Computed single and combined edits to an antibody Fv against a polyhydroxyalkanoic acid synthase

The target is a polyhydroxyalkanoic acid synthase from unclassified Limnohabitans, possibly one domain of it, with the sequence: MAEILIQRAHTLGMEKARTIAAKWQQEAQDDWGMDCTYVANETNEQGELQDRLNFERAGASGYLEVTATQLTMKLELGFLMASFKDKIEEKITGNLDKLLA
The binder is an antibody Fv with a heavy chain (HC) and a light chain (LC), each numbered sequentially from its first residue, and the starting sequences are: VH: DVQLQESGPSLVKPSQTLSLTCSVTGDSITVNGWSWIRKFPGNRLEYMGFVSYSGDTQYNPSLKSRISITRDTSKNQYYLDLNSVTTEDTATYYCANSLFDYWGQGTLVTVSA VL: DIVLTQSPATLSVTPGNSVSLSCRASQSVGIFLHWYQQKSHESPRLLIKYIDELESGIPSRFSGSGSGTDFTLSINSVETEDFGMYFCQQTGFDPATFGGGTKLEIK

Co-folded model of the target and the binder:
Amino acid sequence: MAEILIQRAHTLGMEKARTIAAKWQQEAQDDWGMDCTYVANETNEQGELQDRLNFERAGASGYLEVTATQLTMKLELGFLMASFKDKIEEKITGNLDKLLA
Amino acid sequence: DVQLQESGPSLVKPSQTLSLTCSVTGDSITVNGWSWIRKFPGNRLEYMGFVSYSGDTQYNPSLKSRISITRDTSKNQYYLDLNSVTTEDTATYYCANSLFDYWGQGTLVTVSA
Amino acid sequence: DIVLTQSPATLSVTPGNSVSLSCRASQSVGIFLHWYQQKSHESPRLLIKYIDELESGIPSRFSGSGSGTDFTLSINSVETEDFGMYFCQQTGFDPATFGGGTKLEIK
């Protein structure tokens, strides 16, 4: 199993972060074949408002957490996809950075 | 500069175990994953399974418990064992890296009495 | 298993003309769609990886496109060395699977 963890600080605020999460959800479903579950309006350990997008498919699972100032993405890869970890990380990092621009 | 070469018998009798070796040169087998693929008469390709860089294996469910892929890091080789073969296992067998950009030349294995 | 359906099964073309080969997946495979060429008595040769990335050493007349479940390999101005079998492959779901192939032949 391989893991990808990506963290990005931002100044966009919660409303725009939710827009980014929605775009990510659409891409995960359409382009990556993932099943997604969105959990809004949680409170994290720091008392901050946090939403969590969970995504999974055979061979991969993960989440995207968003707050007003942070995006955190974790992806766990099964054996076949772990061979492509570097390519997956490159594509995900590039896509996430484009959404934050 | 990575090269893969299959070796093993070209004829195997039904019910026996088909055993093949892939010799890898130009890179250590511990830095990549390694696969076996076969091509049946009629040009159908089937992915059989692989061994990861950490030594973990994953197999095509269609081969059930008949398949075993192992490696010997000291010889820079990895192996295919396919148990209980039938004539339907007649195919050209290829070794390849897990990214499928390097392939061996293939070896035809015929299963017949 | 993910079924990849390639069409047409055989494509006859005069050298110099352009062609497109289709691969349709039974469900979305993400970026994990790749194209191979295999000539008689040779191993498969990777042409295009991750839908549209040309493998090093492959002529620029080859290109890939598509998304979701529908993918295309295009060859601009087919040359005589391009004749042979073409396979699509998905590696996004276990087990990896190949399409049934398209034979490209001289007309």
Every structure, contact and ranking described here is the product of computation, and none has been measured.

The first mutant is compared with the starting design, which serves as the first reference. It carries one edit, Y to R at position 50 of the LC, in CDR-L2. In the reference, Y50 lies against target F84 and K87, so its ring meets both an aromatic residue and the carbon chain of a lysine. The mutant ranks worse, and the reference stays. The model gives no reliable placement for R50, so its new contacts cannot be described. A likely factor is charge: arginine brings a positive group close to K87, which is also positive, and gives up the aromatic ring.

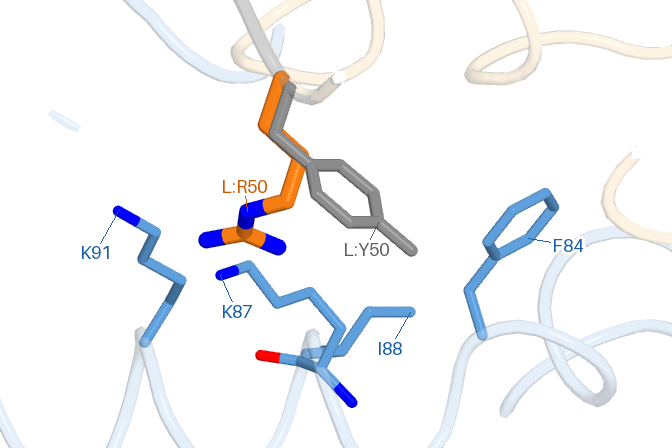
LC Y50R laid onto the earlier design's pose, with the old side chain in gray, the new one in orange and target residues F84, K87, I88 and K91 in blue. In every panel, a dashed line is a polar contact in that particular model; a bond that most other predictions lack is treated as absent in the text.

The next mutant changes G to P at position 92 of the LC, in CDR-L3. G92 has no side chain to offer; its backbone makes a hydrogen bond to target R57. The edit is expected to help by a large margin, and the mutant becomes the reference. The hydrogen bond to R57 is gone, but P92 now packs against target L80, M81 and F84, and the neighboring F93 reaches M81 as well. Two light-chain contacts disappear, I31 with W32 and F32 with M81. The gain probably reflects the nonpolar surface that proline adds beside a greasy patch of the target.

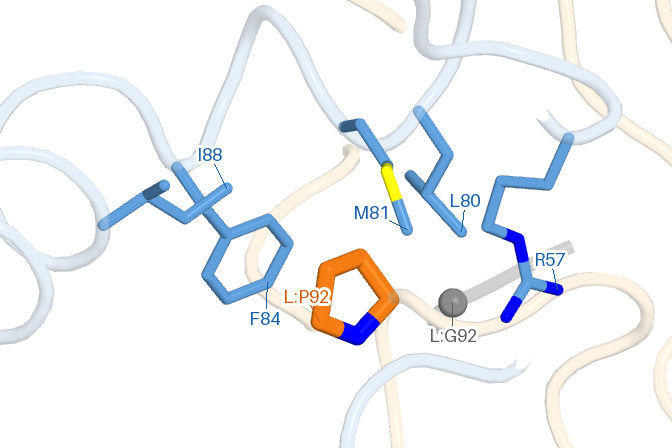
LC G92P with target residues R57, L80, M81, F84 and I88.

Three edits come together in the following mutant: F to K at position 50 of the HC (CDR-H2), I to M at position 31 of the LC (CDR-L1) and T to V at position 91 of the LC (CDR-L3). In the reference, HC F50 packs on target F79 and L80, LC I31 on K87 and K91, and LC T91 on F84. Together the edits rank far worse, and the reference is unchanged. None of the three new side chains has a trustworthy position in the model. Placing a charged lysine where a phenylalanine meets two nonpolar residues is a plausible contributor, but the result belongs to the set and cannot be divided among its members.

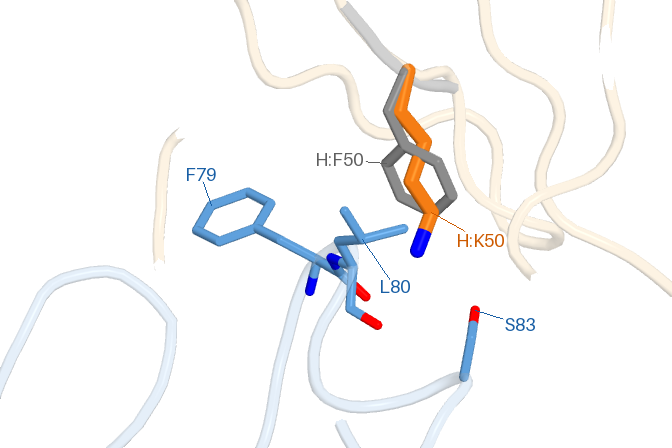
HC F50K laid onto the earlier design's pose, with target residues F79, L80 and S83.

Position 58 of the HC, also in CDR-H2, is edited from Q to D. Q58 rests against target F79. This mutant ranks about level with the reference, which is kept. D58 leaves F79 and makes only slight contact with L80. The Q58 contact therefore seems to contribute little to the predicted binding.

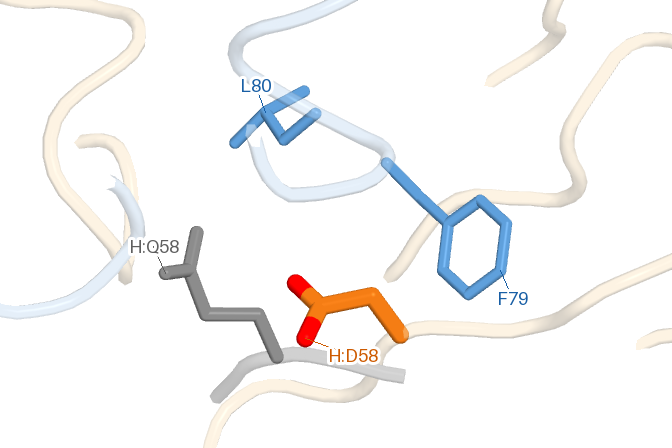
HC Q58D with target residues F79 and L80.

Next, F becomes K at position 93 of the LC, in CDR-L3. F93 packs on target W32, R57 and M81. The edit is expected to hurt, and the reference stands. K93 does find a partner, as its side chain hydrogen-bonds to the backbone of D31 while still packing on W32, but the contacts with R57 and M81 are lost. Like charges offer a reasonable explanation, since lysine and R57 are both positive.

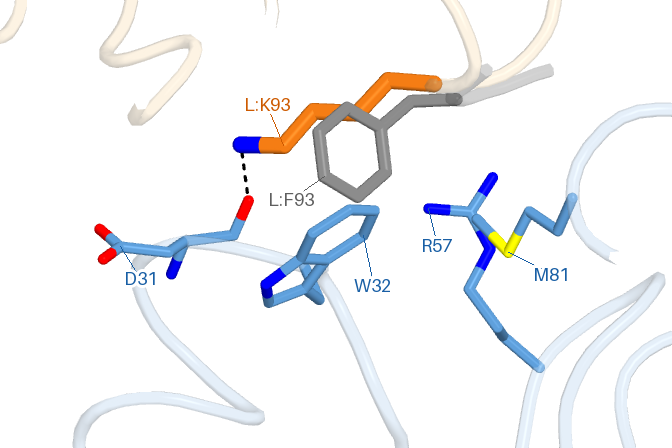
LC F93K with target residues D31, W32, R57 and M81.

Another mutant combines S to N at position 52 of the HC (CDR-H2) with G to N at position 30 and I to F at position 31 of the LC, both in CDR-L1. HC S52 has no steady contact with the target, LC G30 only grazes D31, and LC I31 packs on K87 and K91. The combination ranks far better and becomes the new reference. HC N52 still has no steady contact. LC N30 packs on D31, and its side chain hydrogen-bonds to the D31 backbone; LC F31 keeps both lysines and adds W32. The new contacts in CDR-L1 are the likely source of the gain, with an aromatic ring now beside W32, although no mutant tests these edits one at a time.

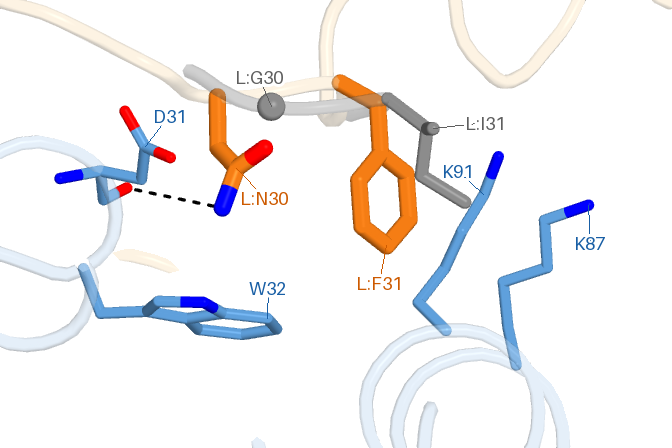
LC I31F and G30N with target residues D31, W32, K87 and K91.

In CDR-H3, L is edited to V at position 99 of the HC. L99 packs on target S83 and F84. The mutant ranks about the same, so the reference does not move. V99 touches the same two residues. Both side chains are nonpolar and differ modestly in size, which fits the lack of change.

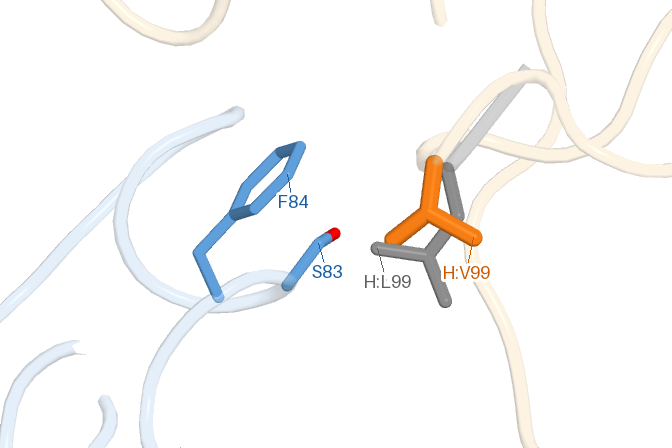
HC L99V with target residues S83 and F84.

The edit at LC position 93 is now F to N. In the current reference, F93 packs on target R57 and M81. No clear change is predicted, and the reference is retained. N93 makes a hydrogen bond to R57 in place of the packing, while two contacts elsewhere fall away: HC Y47 with L80 and LC F32 with F84. A polar, uncharged side chain that can bond to R57 may roughly make up for the lost aromatic surface.

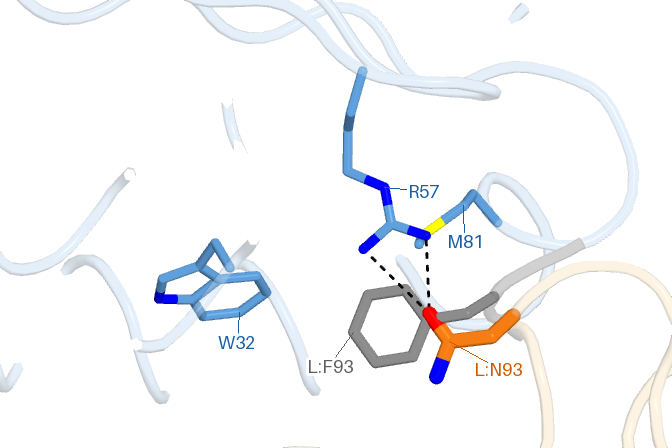
LC F93N with target residues W32, R57 and M81.

A further triple mutant has F to L at position 100 of the HC (CDR-H3), F to Y at position 32 of the LC (CDR-L1) and F to L at position 93 of the LC. HC F100 packs on target L80, LC F32 on W32, F84 and I88, and LC F93 on R57 and M81. The mutant ranks far worse, leaving the reference in place. HC L100 has no steady contact, LC Y32 keeps W32 and I88 but not F84, and LC L93 only skims R57 and M81. Less aromatic and nonpolar packing is the probable common thread, though the share of each edit is unknown.

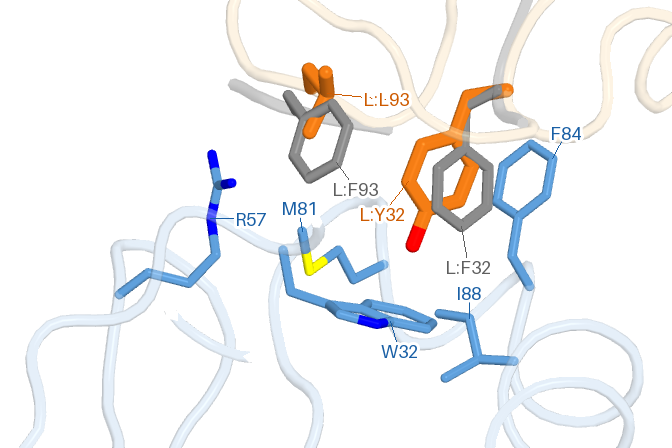
LC F32Y and F93L with target residues W32, R57, M81, F84 and I88.

At position 98 of the HC, in CDR-H3, S is replaced by R. S98 is a small residue that hydrogen-bonds to target S83. This single edit is expected to hurt badly, and the reference is kept. R98 packs on S83 without the hydrogen bond. HC Y47 loses L80 and HC Q58 loses F79, while LC N30 gains W32. Arginine is much larger than serine and is charged, so it may be pushing the heavy chain out of its earlier fit.

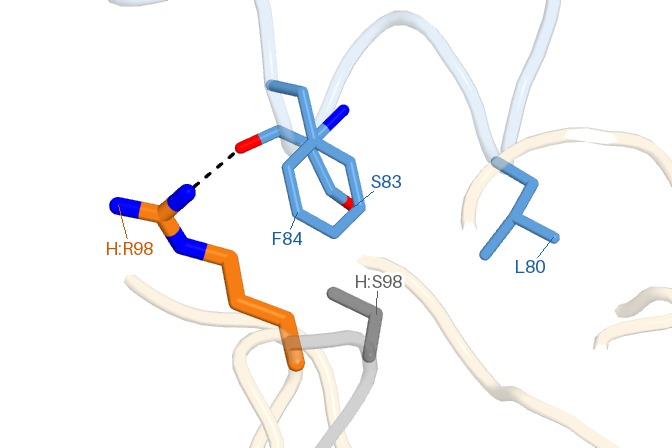
HC S98R with target residues L80, S83 and F84.

The edit in the next mutant is A to I at position 96 of the LC, in CDR-L3. A96 makes only marginal contact with target L80. The mutant ranks worse, and the reference remains. I96 does pack on L80, as its greater nonpolar surface would suggest. Elsewhere HC D56 gains F79 and LC N30 gains W32, but HC Y47 loses L80, HC Q58 loses F79 and HC S98 loses its hydrogen bond to S83. The added bulk probably costs more in neighboring contacts than it earns locally.

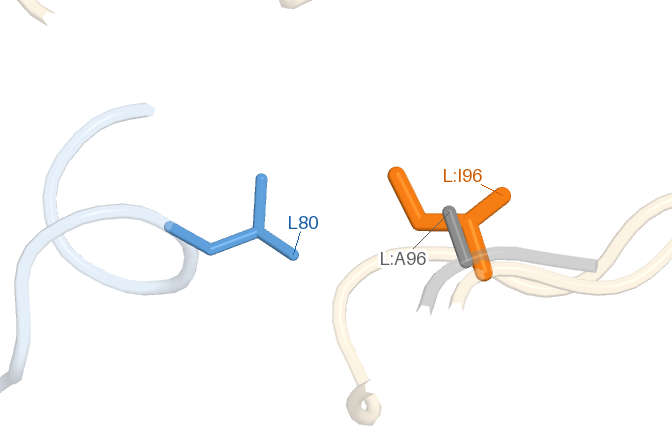
LC A96I with target residue L80.

Y is changed to M at position 53 of the HC, in CDR-H2. The side chain of Y53 hydrogen-bonds to the backbone of target M1. The ranking is essentially unchanged, and so is the reference. M53 has no steady contact with the target, since methionine cannot replace the tyrosine hydroxyl. That hydrogen bond appears to add little to the predicted binding.

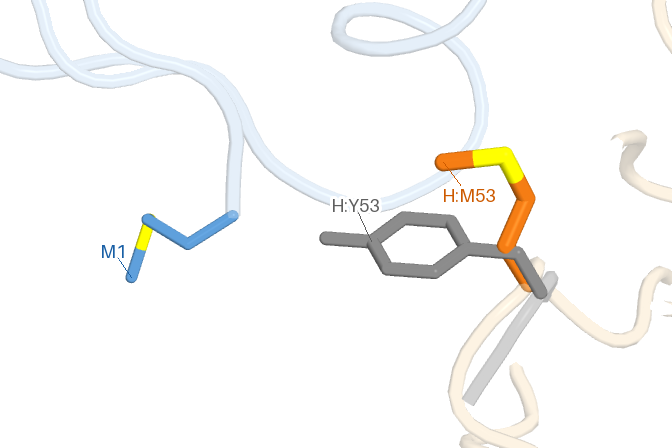
HC Y53M with target residue M1.

The following mutant joins S to K at position 98 of the HC, E to D at position 53 of the LC (CDR-L2) and F to E at position 93 of the LC. HC S98 hydrogen-bonds to target S83, LC E53 forms a salt bridge with K87, and LC F93 packs on R57 and M81. The set is expected to hurt by a large margin, and the reference holds. LC D53 keeps the salt bridge with K87, and LC E93 forms a new one with R57. HC K98 packs on S83 but has lost the hydrogen bond; HC D56 gains F79, and HC Y47 loses L80. Sensible charge pairing is therefore not enough to rescue this combination. K98 is a suspect, being large and positive like the R98 that fared badly alone, but its share is not isolated.

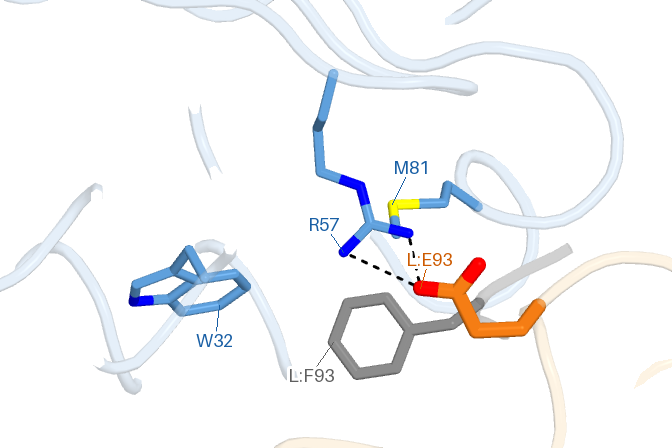
LC F93E with target residues W32, R57 and M81.

Three nonpolar exchanges make up another mutant: L to F at position 99 of the HC, F to V at position 31 of the LC and F to I at position 93 of the LC. HC L99 packs on target S83 and F84, LC F31 on W32, K87 and K91, and LC F93 on R57 and M81. The mutant ranks far worse, so the reference carries on. HC F99 keeps both of its contacts. LC V31 holds the two lysines but loses W32, and LC I93 scarcely meets R57 and M81. LC F32 gains K87, while LC N30 no longer packs on D31. The loss of two aromatic rings from the light chain is a likely part of the cause, but the data do not separate the three edits.

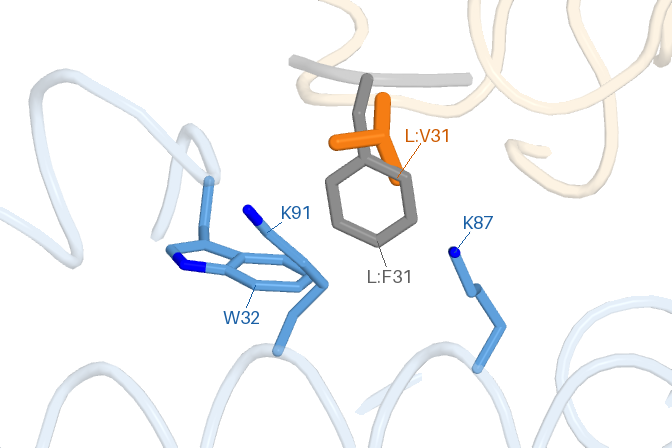
LC F31V with target residues W32, K87 and K91.

In CDR-L1, S becomes H at position 28 of the LC. S28 lies at the margin of the interface, just touching target D30 and D31. The mutant ranks about even with the reference, which is not replaced. H28 packs on D31, and LC N30 gains W32. These extra contacts bring no predicted benefit, and the contacts do not explain why.

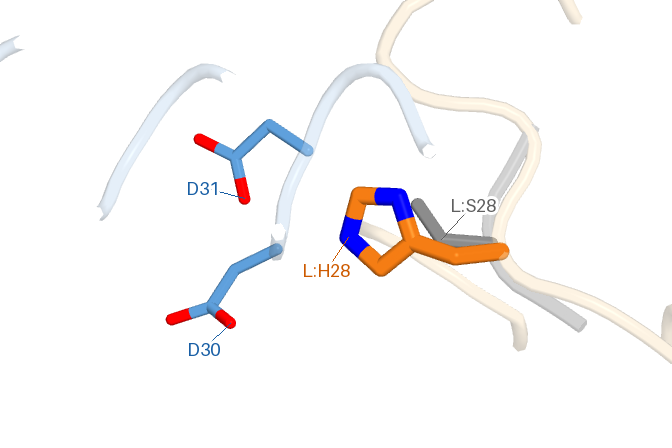
LC S28H with target residues D30 and D31.

One more mutant edits three LC positions: N to S at 30, F to M at 31 and Y to H at 50. N30 packs on target D31 and its side chain hydrogen-bonds to the D31 backbone, F31 packs on W32, K87 and K91, and Y50 packs on F84 and K87. The combination ranks worse, and the reference is unchanged. S30 only brushes D31, W32 and K91, M31 loses W32, and H50 loses F84, while F93 gains W32. The shorter side chain at 30 and the smaller aromatic surface around W32 and F84 fit the decline, without showing which edit matters most.

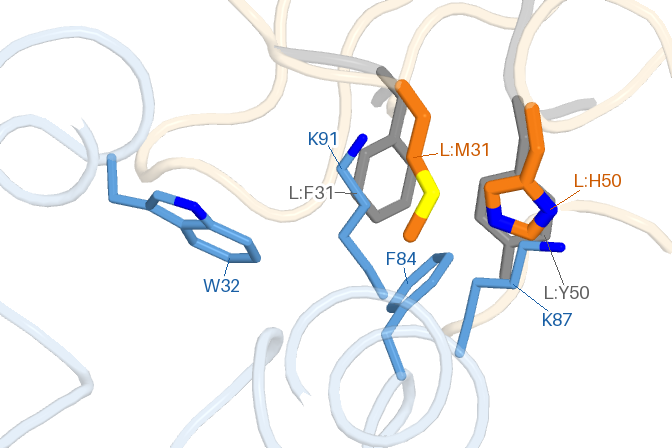
LC F31M and Y50H with target residues W32, F84, K87 and K91.

The best design overall is therefore the reference set by the S52N, G30N and I31F mutant, which also carries G92P. It ranks far better than the starting design, and its interface is predicted with confidence. Its sequences are: VH: DVQLQESGPSLVKPSQTLSLTCSVTGDSITVNGWSWIRKFPGNRLEYMGFVNYSGDTQYNPSLKSRISITRDTSKNQYYLDLNSVTTEDTATYYCANSLFDYWGQGTLVTVSA VL: DIVLTQSPATLSVTPGNSVSLSCRASQSVNFFLHWYQQKSHESPRLLIKYIDELESGIPSRFSGSGSGTDFTLSINSVETEDFGMYFCQQTPFDPATFGGGTKLEIK

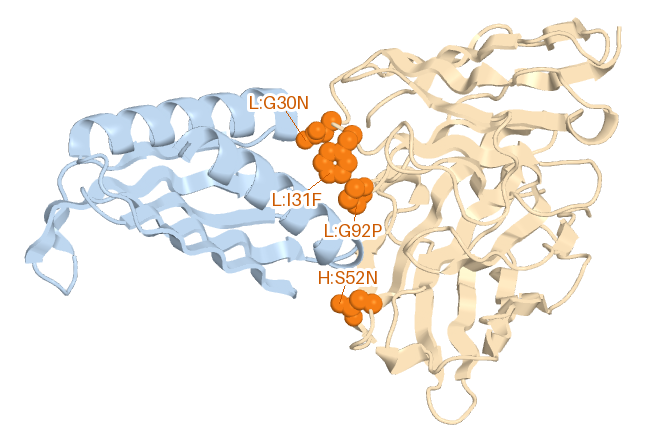
The whole final complex, with the target in pale blue, the binder in pale orange and the side chains that differ from the start as orange spheres.

Taken together, the predictions favor a binder that covers the nonpolar strip of F79, L80, M81 and F84 and also engages W32, D31, R57 and the lysines K87 and K91. The clearest single lesson is at LC 92, where proline is strongly favored over glycine. In CDR-L1, asparagine at 30 and phenylalanine at 31 arrive together with a large predicted gain, and mutants that replace F31 rank worse, though always alongside other edits. LC 50 favors tyrosine over arginine, and the histidine result there is confounded. LC 93 tolerates phenylalanine or asparagine; lysine is disfavored beside R57, while leucine, isoleucine and glutamate appear only in combinations that do poorly. HC 98 favors a small serine, with arginine strongly disfavored and lysine seen only in a poor combination. LC 96 favors alanine over the bulkier isoleucine.

Some positions have room to vary. HC 99 accepts leucine or valine, and HC 53, HC 58 and LC 28 each accept the one change tried there. Aromatic residues at HC 50, HC 100 and LC 32 sit on nonpolar target surface and are best kept, although their replacements were tested only in groups. The things to avoid are positive charge beside R57 or the lysines, and bulk where a small residue lets the two chains settle. A new contact is not in itself an improvement: several mutants gain one and still rank no better.